# Shaping a minibinder against a DUF4142 domain-containing protein

The target is a DUF4142 domain-containing protein.

Target sequence: MGAPGNAFAQPSSAPGAADSSAAITKLNSEDRGFLTKAAESGYLEIAAGKLALEKSRDTQVKQFAQKVIDDHTALGRQLQHLAKQKGYETPTQPSLVQSARLKALELRGDGFDEAYVDEIAVAAHEDAIELFEEAAKRATDDDLKRFAADTLPMLKRHLDMGHALRKADKNTAK

Starting binder: MSEEEKKYEKLQKAFYEALEELKKKLGKEKASKVLDKFIEFAKKLGLSPEEMVKAFIKVVREQ

Modelled complex:
Amino acid sequence: MGAPGNAFAQPSSAPGAADSSAAITKLNSEDRGFLTKAAESGYLEIAAGKLALEKSRDTQVKQFAQKVIDDHTALGRQLQHLAKQKGYETPTQPSLVQSARLKALELRGDGFDEAYVDEIAVAAHEDAIELFEEAAKRATDDDLKRFAADTLPMLKRHLDMGHALRKADKNTAK
Amino acid sequence: MSEEEKKYEKLQKAFYEALEELKKKLGKEKASKVLDKFIEFAKKLGLSPEEMVKAFIKVVREQ
Repeated sequence: MGAPGNAFAQPSSAPGAADSSAAITKLNSEDRGFLTKAAESGYLEIAAGKLALEKSRDTQVKQFAQKVIDDHTALGRQLQHLAKQKGYETPTQPSLVQSARLKALELRGDGFDEAYVDEIAVAAHEDAIELFEEAAKRATDDDLKRFAADTLPMLKRHLDMGHALRKADKNTAK
Repeated sequence: MSEEEKKYEKLQKAFYEALEELKKKLGKEKASKVLDKFIEFAKKLGLSPEEMVKAFIKVVREQ
């Protein structure tokens, strides 16, 4: 499973004339906000997934967590490359509130799986879908618009998996 | 490192230090519950990162 896609690793177009002005983004504030929030959300999902691999004893939760880690890692690389092409630096970690959420999850004992599924698999993916739907509809930059639209199917599949996990948890809690 | 990154790292450090104090006072389980309630409060009010850290420190002091 470790064979990465190698044939397309050389995007490094050097536009030759990029001076100090290349550090100034042409993106408007809404497009910049999308990239920032998308990056933060991806890092949240990756970090929470790693916690689930460490703390959960539920095979289905761990399988979901691994898929989310893999998918959001790949998405984060695409996002970072796109942002750099637009002259915008994105965060490399979750937001402060999201980091607090991760700490709350880390501290949980018996309630970890339920919290992970409710807060990360479902709620965080609902938030991400809303963010990406807004960008797919309203982003000014065409590349961001397309990136958002192309990403939505993956996010929706993750949410469906999260709903299935939550339903399974509630059935067994009886 | 940019000024924005330095700001966020300082805020994170302050938050994590306050959390360690909370854990010391209450233990992990109770600290987790207090933190859960605090996160909901911070989200509902739309606190900035600086406001969030200051408010959390206050919560910890009150324990």

All structures and binding changes here are predicted by computer, not measured in the lab.

## Around the target's Leu96 and Leu107

The first mutant combines K28F and M52F, and it ranks far lower than the starting design. On binder helix 2, Lys28 rests against the target's Leu107, which Phe28 only grazes. On helix 3, Met52 lies against the target's Leu96 and Val97, whereas Phe52 meets Val97 and Ala100. Either swap could be responsible.

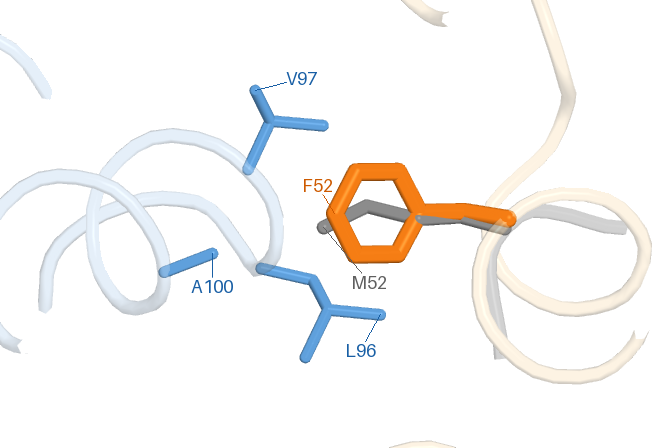
M52F is shown beside target Leu96, Val97 and Ala100, with the old side chain gray, the new one orange and the target's residues blue. The close-ups each come from a single predicted structure, whose polar contacts are dashed; the text follows the consensus of the predictions, so the two can differ.

Pairing A31V with M52F leaves the ranking about level, so the start remains the running best. Val31 settles against the target's Leu107, which alanine hardly reaches, and Phe52 covers target Leu96, Val97 and Ala100. The added nonpolar contact brings no net gain, and the binder's Glu40 loses its salt bridge to target Arg101. The contrast with the first mutant casts suspicion on K28F.

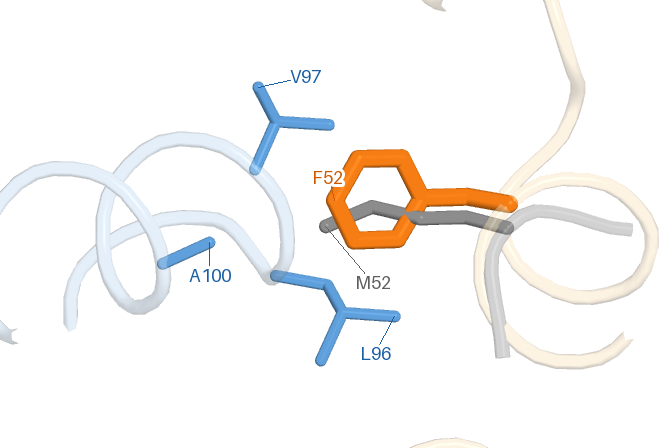
M52F is shown with target Leu96, Val97 and Ala100.

K28E with L35H is strongly disfavored by the calculation. The binder's Leu35 sits against target Lys103 and Ala104, and Lys28 against Leu107, but the mutant cannot be placed reliably. A polar histidine may suit the spot beside a small alanine poorly, though the charge reversal could also matter.

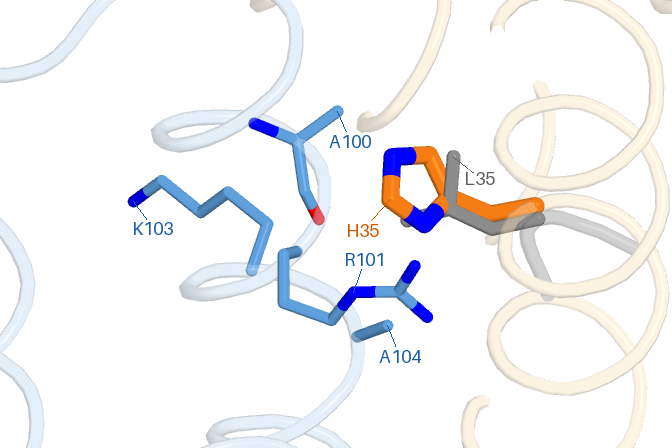
L35H is laid onto the earlier design's pose, near target Ala100, Arg101, Lys103 and Ala104.

## The faces of helices 1 and 2

F38A alone ranks far lower than the running best. Phe38, on binder helix 2, has no steady contact with the target, and the mutant has no dependable predicted arrangement, so contacts do not explain the drop.

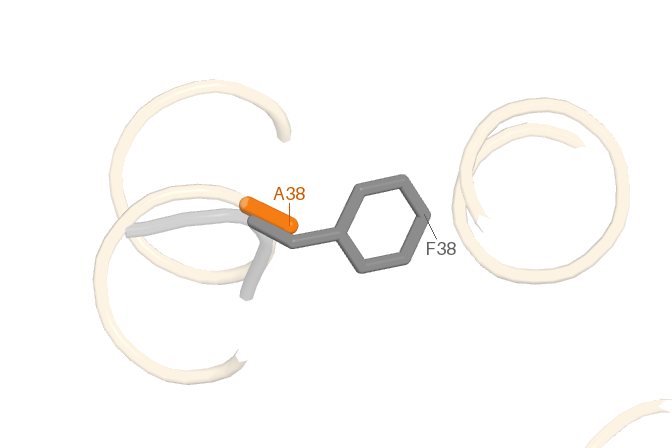
F38A is shown with no target residue close enough to draw.

The calculation also strongly disfavors Q12S with Y16W, both on helix 1. Gln12 leans on the target's Leu96 and hydrogen-bonds to its Ser99, while the shorter serine loses that bond and only brushes Leu96. Trp16 keeps the tyrosine's contact with target Lys103 and spreads onto Ser99 and Ala100. Wider coverage at one position evidently does not ensure a better pair.

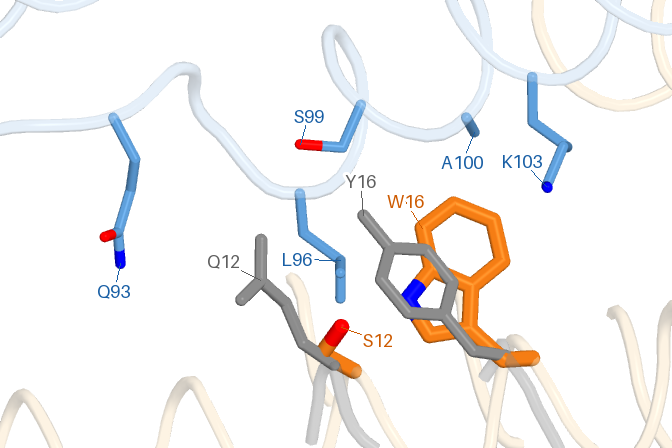
Y16W and Q12S appear with target Gln93, Leu96, Ser99, Ala100 and Lys103.

I39V ranks about the same as the running best and is not kept. Valine is one carbon smaller than isoleucine, but it fits against the same target residues, Ala100 and Arg101. That carbon appears dispensable at this helix 2 position.

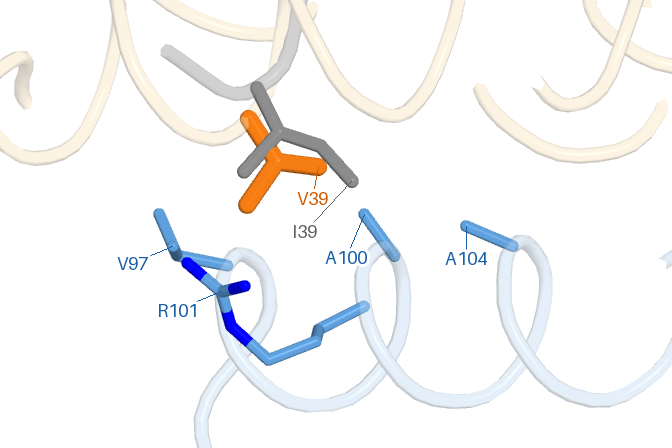
I39V is shown among target Val97, Ala100, Arg101 and Ala104.

The mutant carrying F15I and E40Q ranks lower. The ring of Phe15, on helix 1, lies over the target's Ala100, whereas Ile15 contacts Leu96 instead. On helix 2, neutral Gln40 gives up the salt bridge to target Arg101. That bridge also vanishes in the A31V and M52F mutant at no net cost, which hints that the ring matters more.

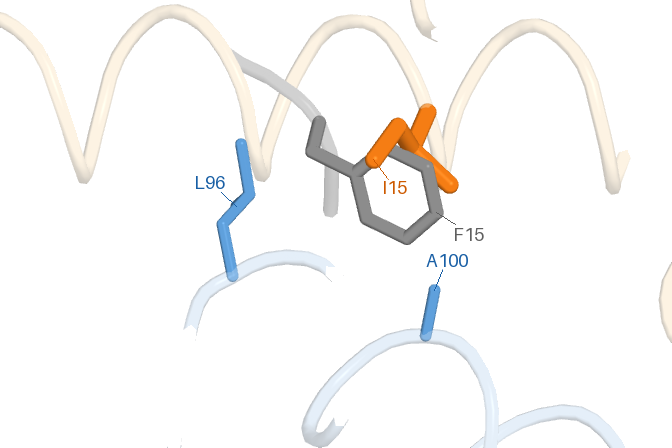
F15I is shown next to target Leu96 and Ala100.

## The patch around the target's Arg101 and Ala104

D36L is favored by the calculation and becomes the running best. Asp36, on helix 2, forms a salt bridge with the target's Arg108 but also sits near the like-charged Glu119. Leucine instead nestles against target Arg101, Ala104 and Glu119. Relief from repulsion and added packing probably outweigh the lost bridge, since even charged side chains have carbon stems that leucine can lie along. The bridge from binder Glu40 to target Arg101 disappears here too.

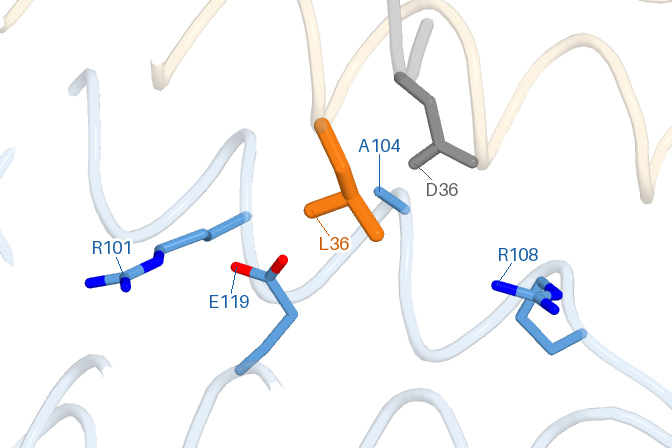
D36L is shown with target Arg101, Ala104, Arg108 and Glu119.

Adding I39V and L45E gives a design that ranks higher, and both swaps are carried forward. Val39 retains the contacts with target Ala100 and Arg101, while neither residue at binder position 45 steadily touches the target. Nearby, the binder's Ser32 gains a hydrogen bond to target Arg108, and its Leu35 reaches target Ala100 and Lys103. Because I39V alone changes little, L45E is the likelier contributor, although valine may behave differently alongside Leu36.

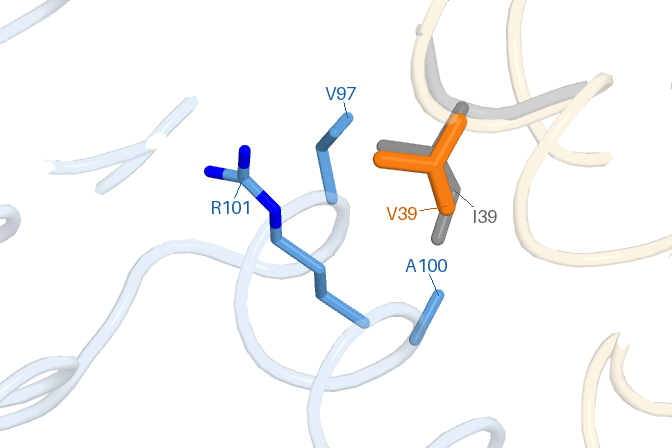
I39V is shown near target Val97, Ala100 and Arg101, with the old binder laid onto the new pose.

## The flanks of the interface

With L19Y, the design ranks far lower. Leu19, on helix 1, touches the target's Lys103, and the tyrosine mutant yields no trustworthy placement. A larger, rigid ring with a polar tip may not fit the space leucine occupies.

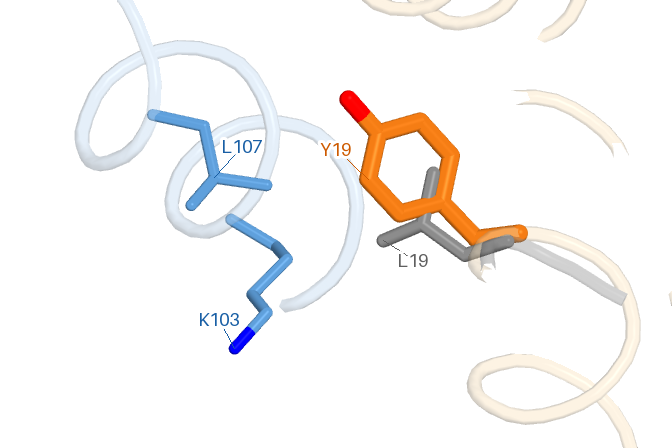
L19Y is shown beside target Lys103 and Leu107.

K43A together with V53A is heavily disfavored. In the running best, Lys43 on helix 2 forms a salt bridge with the target's Asp127, despite lying near the positive Arg101. Alanine reaches neither. Position 53, on binder helix 3, only skims target Leu96 before and after. The lost bridge is a plausible cause, but shrinking Val53 could also loosen the binder's own fold.

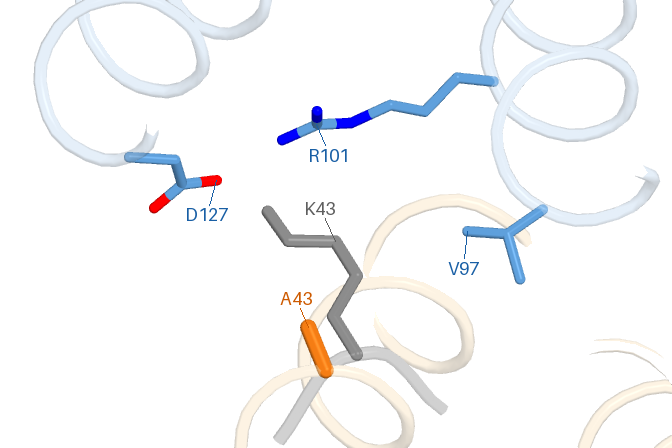
K43A is shown with target Val97, Arg101 and Asp127.

S48Y makes little difference to the ranking and is left behind. Neither serine nor tyrosine in this binder loop holds a lasting contact with the target, which may be why the extra bulk is tolerated.

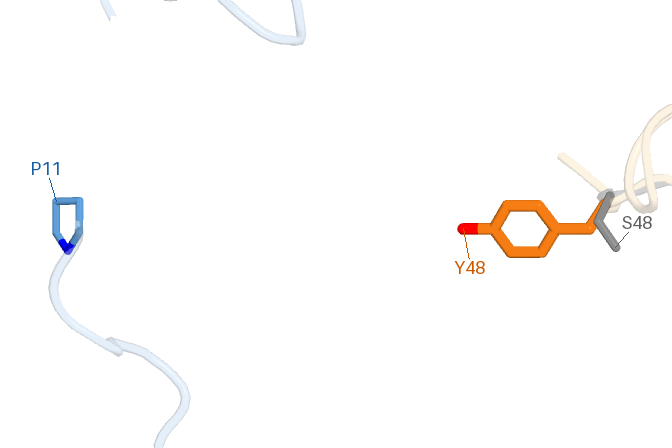
S48Y is shown with target Pro11.

K28G with E29N also ranks about even, leaving the running best unchanged. Glycine gives up most of Lys28's contact with the target's Leu107. Asn29 hydrogen-bonds to the backbone of target Gly109, in a loop where Glu29 only brushes Arg108. The new bond may offset the loss, or the lysine contact may simply matter little.

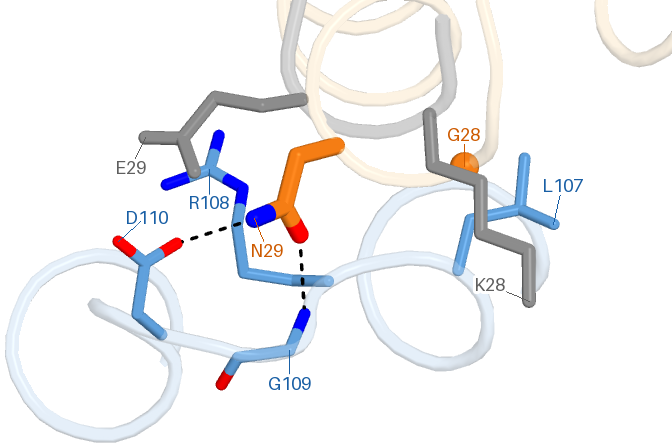
E29N and K28G appear with target Leu107, Arg108, Gly109 and Asp110.

Combining K23V and K28I sends the design far lower in the ranking. Lys23 stretches from helix 1 to the target's Leu107, and the shorter valine loses that contact, though Ile28 still touches Leu107. The binder's Ser32 also loses its packing against target Ala104 and its hydrogen bond to Arg108. Both new side chains branch close to the backbone, which may alter how the helices sit, but their effects cannot be separated.

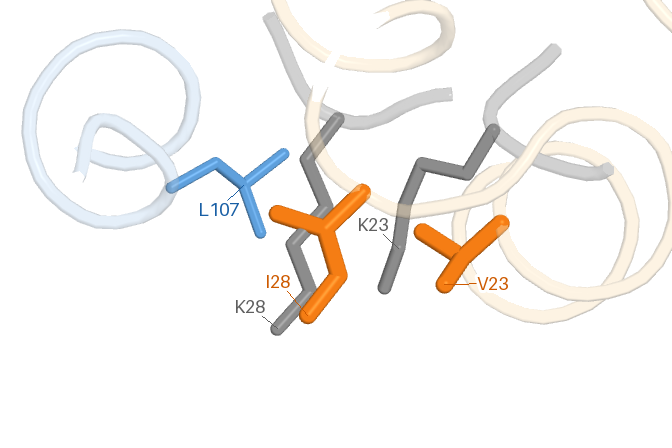
K28I and K23V are shown with target Leu107.

## Side chains around the target's Ala100

L35F is strongly disfavored by the calculation. Leu35 now fits against target Ala100, Lys103 and Ala104, while the phenylalanine mutant has no convincing predicted position. Small alanines let helices approach closely, perhaps leaving too little room for a ring. That reading also fits the earlier mutant containing L35H.

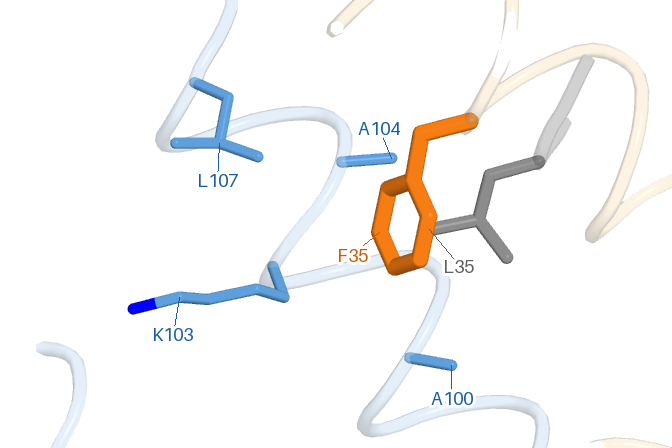
L35F is shown among target Ala100, Lys103, Ala104 and Leu107.

The mutant with V39Y and E45L ranks far lower than the running best. Val39 sits against target Ala100 and Arg101, and the new complex is too uncertain for its contacts to be read. Tyrosine may crowd a site that accepts valine or isoleucine. However, E45L also undoes part of an earlier favored pair, so the blame may be shared.

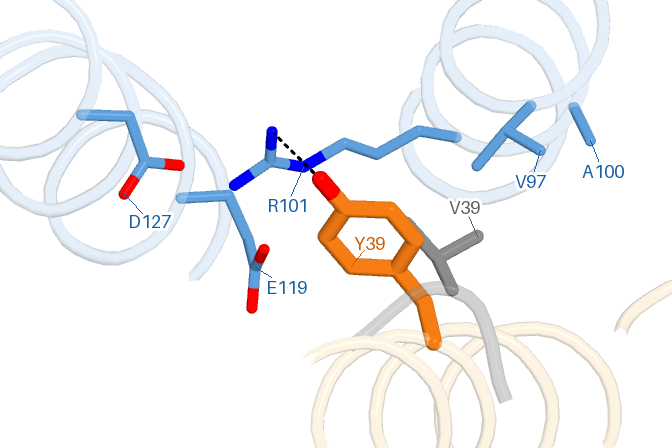
V39Y is shown with target Val97, Ala100, Arg101, Glu119 and Asp127.

F38A with M52F ranks higher and becomes the running best. Phe52 keeps methionine's contacts with target Leu96 and Val97 and extends to Ala100, while the binder's Val39 gains contact with Val97. A broad ring plausibly suits this nonpolar patch. Ala38, like Phe38, has no steady target contact. Neither swap gives a gain in earlier mutants, and F38A alone is strongly disfavored in the starting design. Removing one ring may make room for the other, or the intervening swaps may change what the binder tolerates.

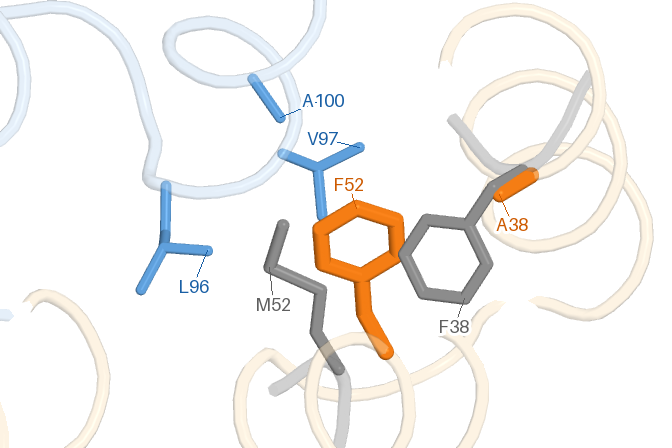
M52F and F38A appear with target Leu96, Val97 and Ala100.

## The interface as a whole

The best design carries D36L, F38A, I39V, L45E and M52F. It ranks far higher than the start, and its interface is predicted with confidence.

Final binder: MSEEEKKYEKLQKAFYEALEELKKKLGKEKASKVLLKAVEFAKKEGLSPEEFVKAFIKVVREQ

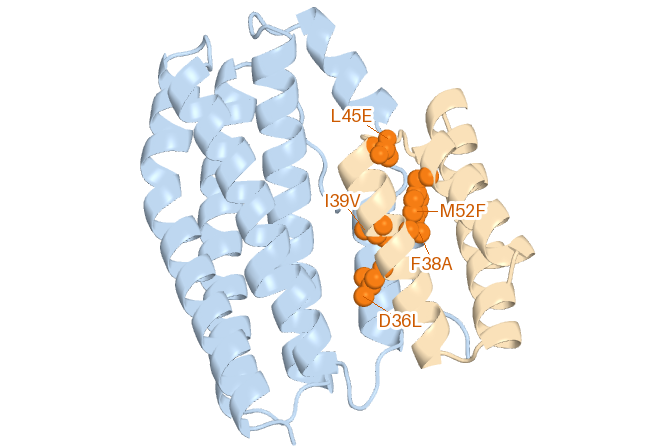
The whole final complex is shown with the target pale blue, the binder pale orange and the side chains that differ from the start as orange spheres.

The predictions favor a binder that lays nonpolar side chains along the target helix from Leu96 to Leu107. The binder's Phe15 and Phe52 provide rings around target Ala100, with Phe52 also covering Leu96 and Val97. Helix 2 is favored with aliphatic residues at its center: leucine at 35, leucine in place of aspartate at 36 near target Glu119, and valine or isoleucine at 39.

Around that center, the favored design stays polar. Its Ser32 hydrogen-bonds to target Arg108 and the backbone of Ala104, its Glu29 and Lys43 pair with target Arg108 and Asp127 respectively, and its long Lys23 and Lys28 reach target Leu107. Away from the contact surface, binder Glu45 is favored together with Val39, and Ala38 only in the design that also has Phe52.

The calculations argue against rings at binder positions 19 and 35. Less certainly, since these swaps come in pairs, they also discourage a ring at 39, bulky nonpolar residues at 28, and shortening the side chains at 12, 15, 23 or 43.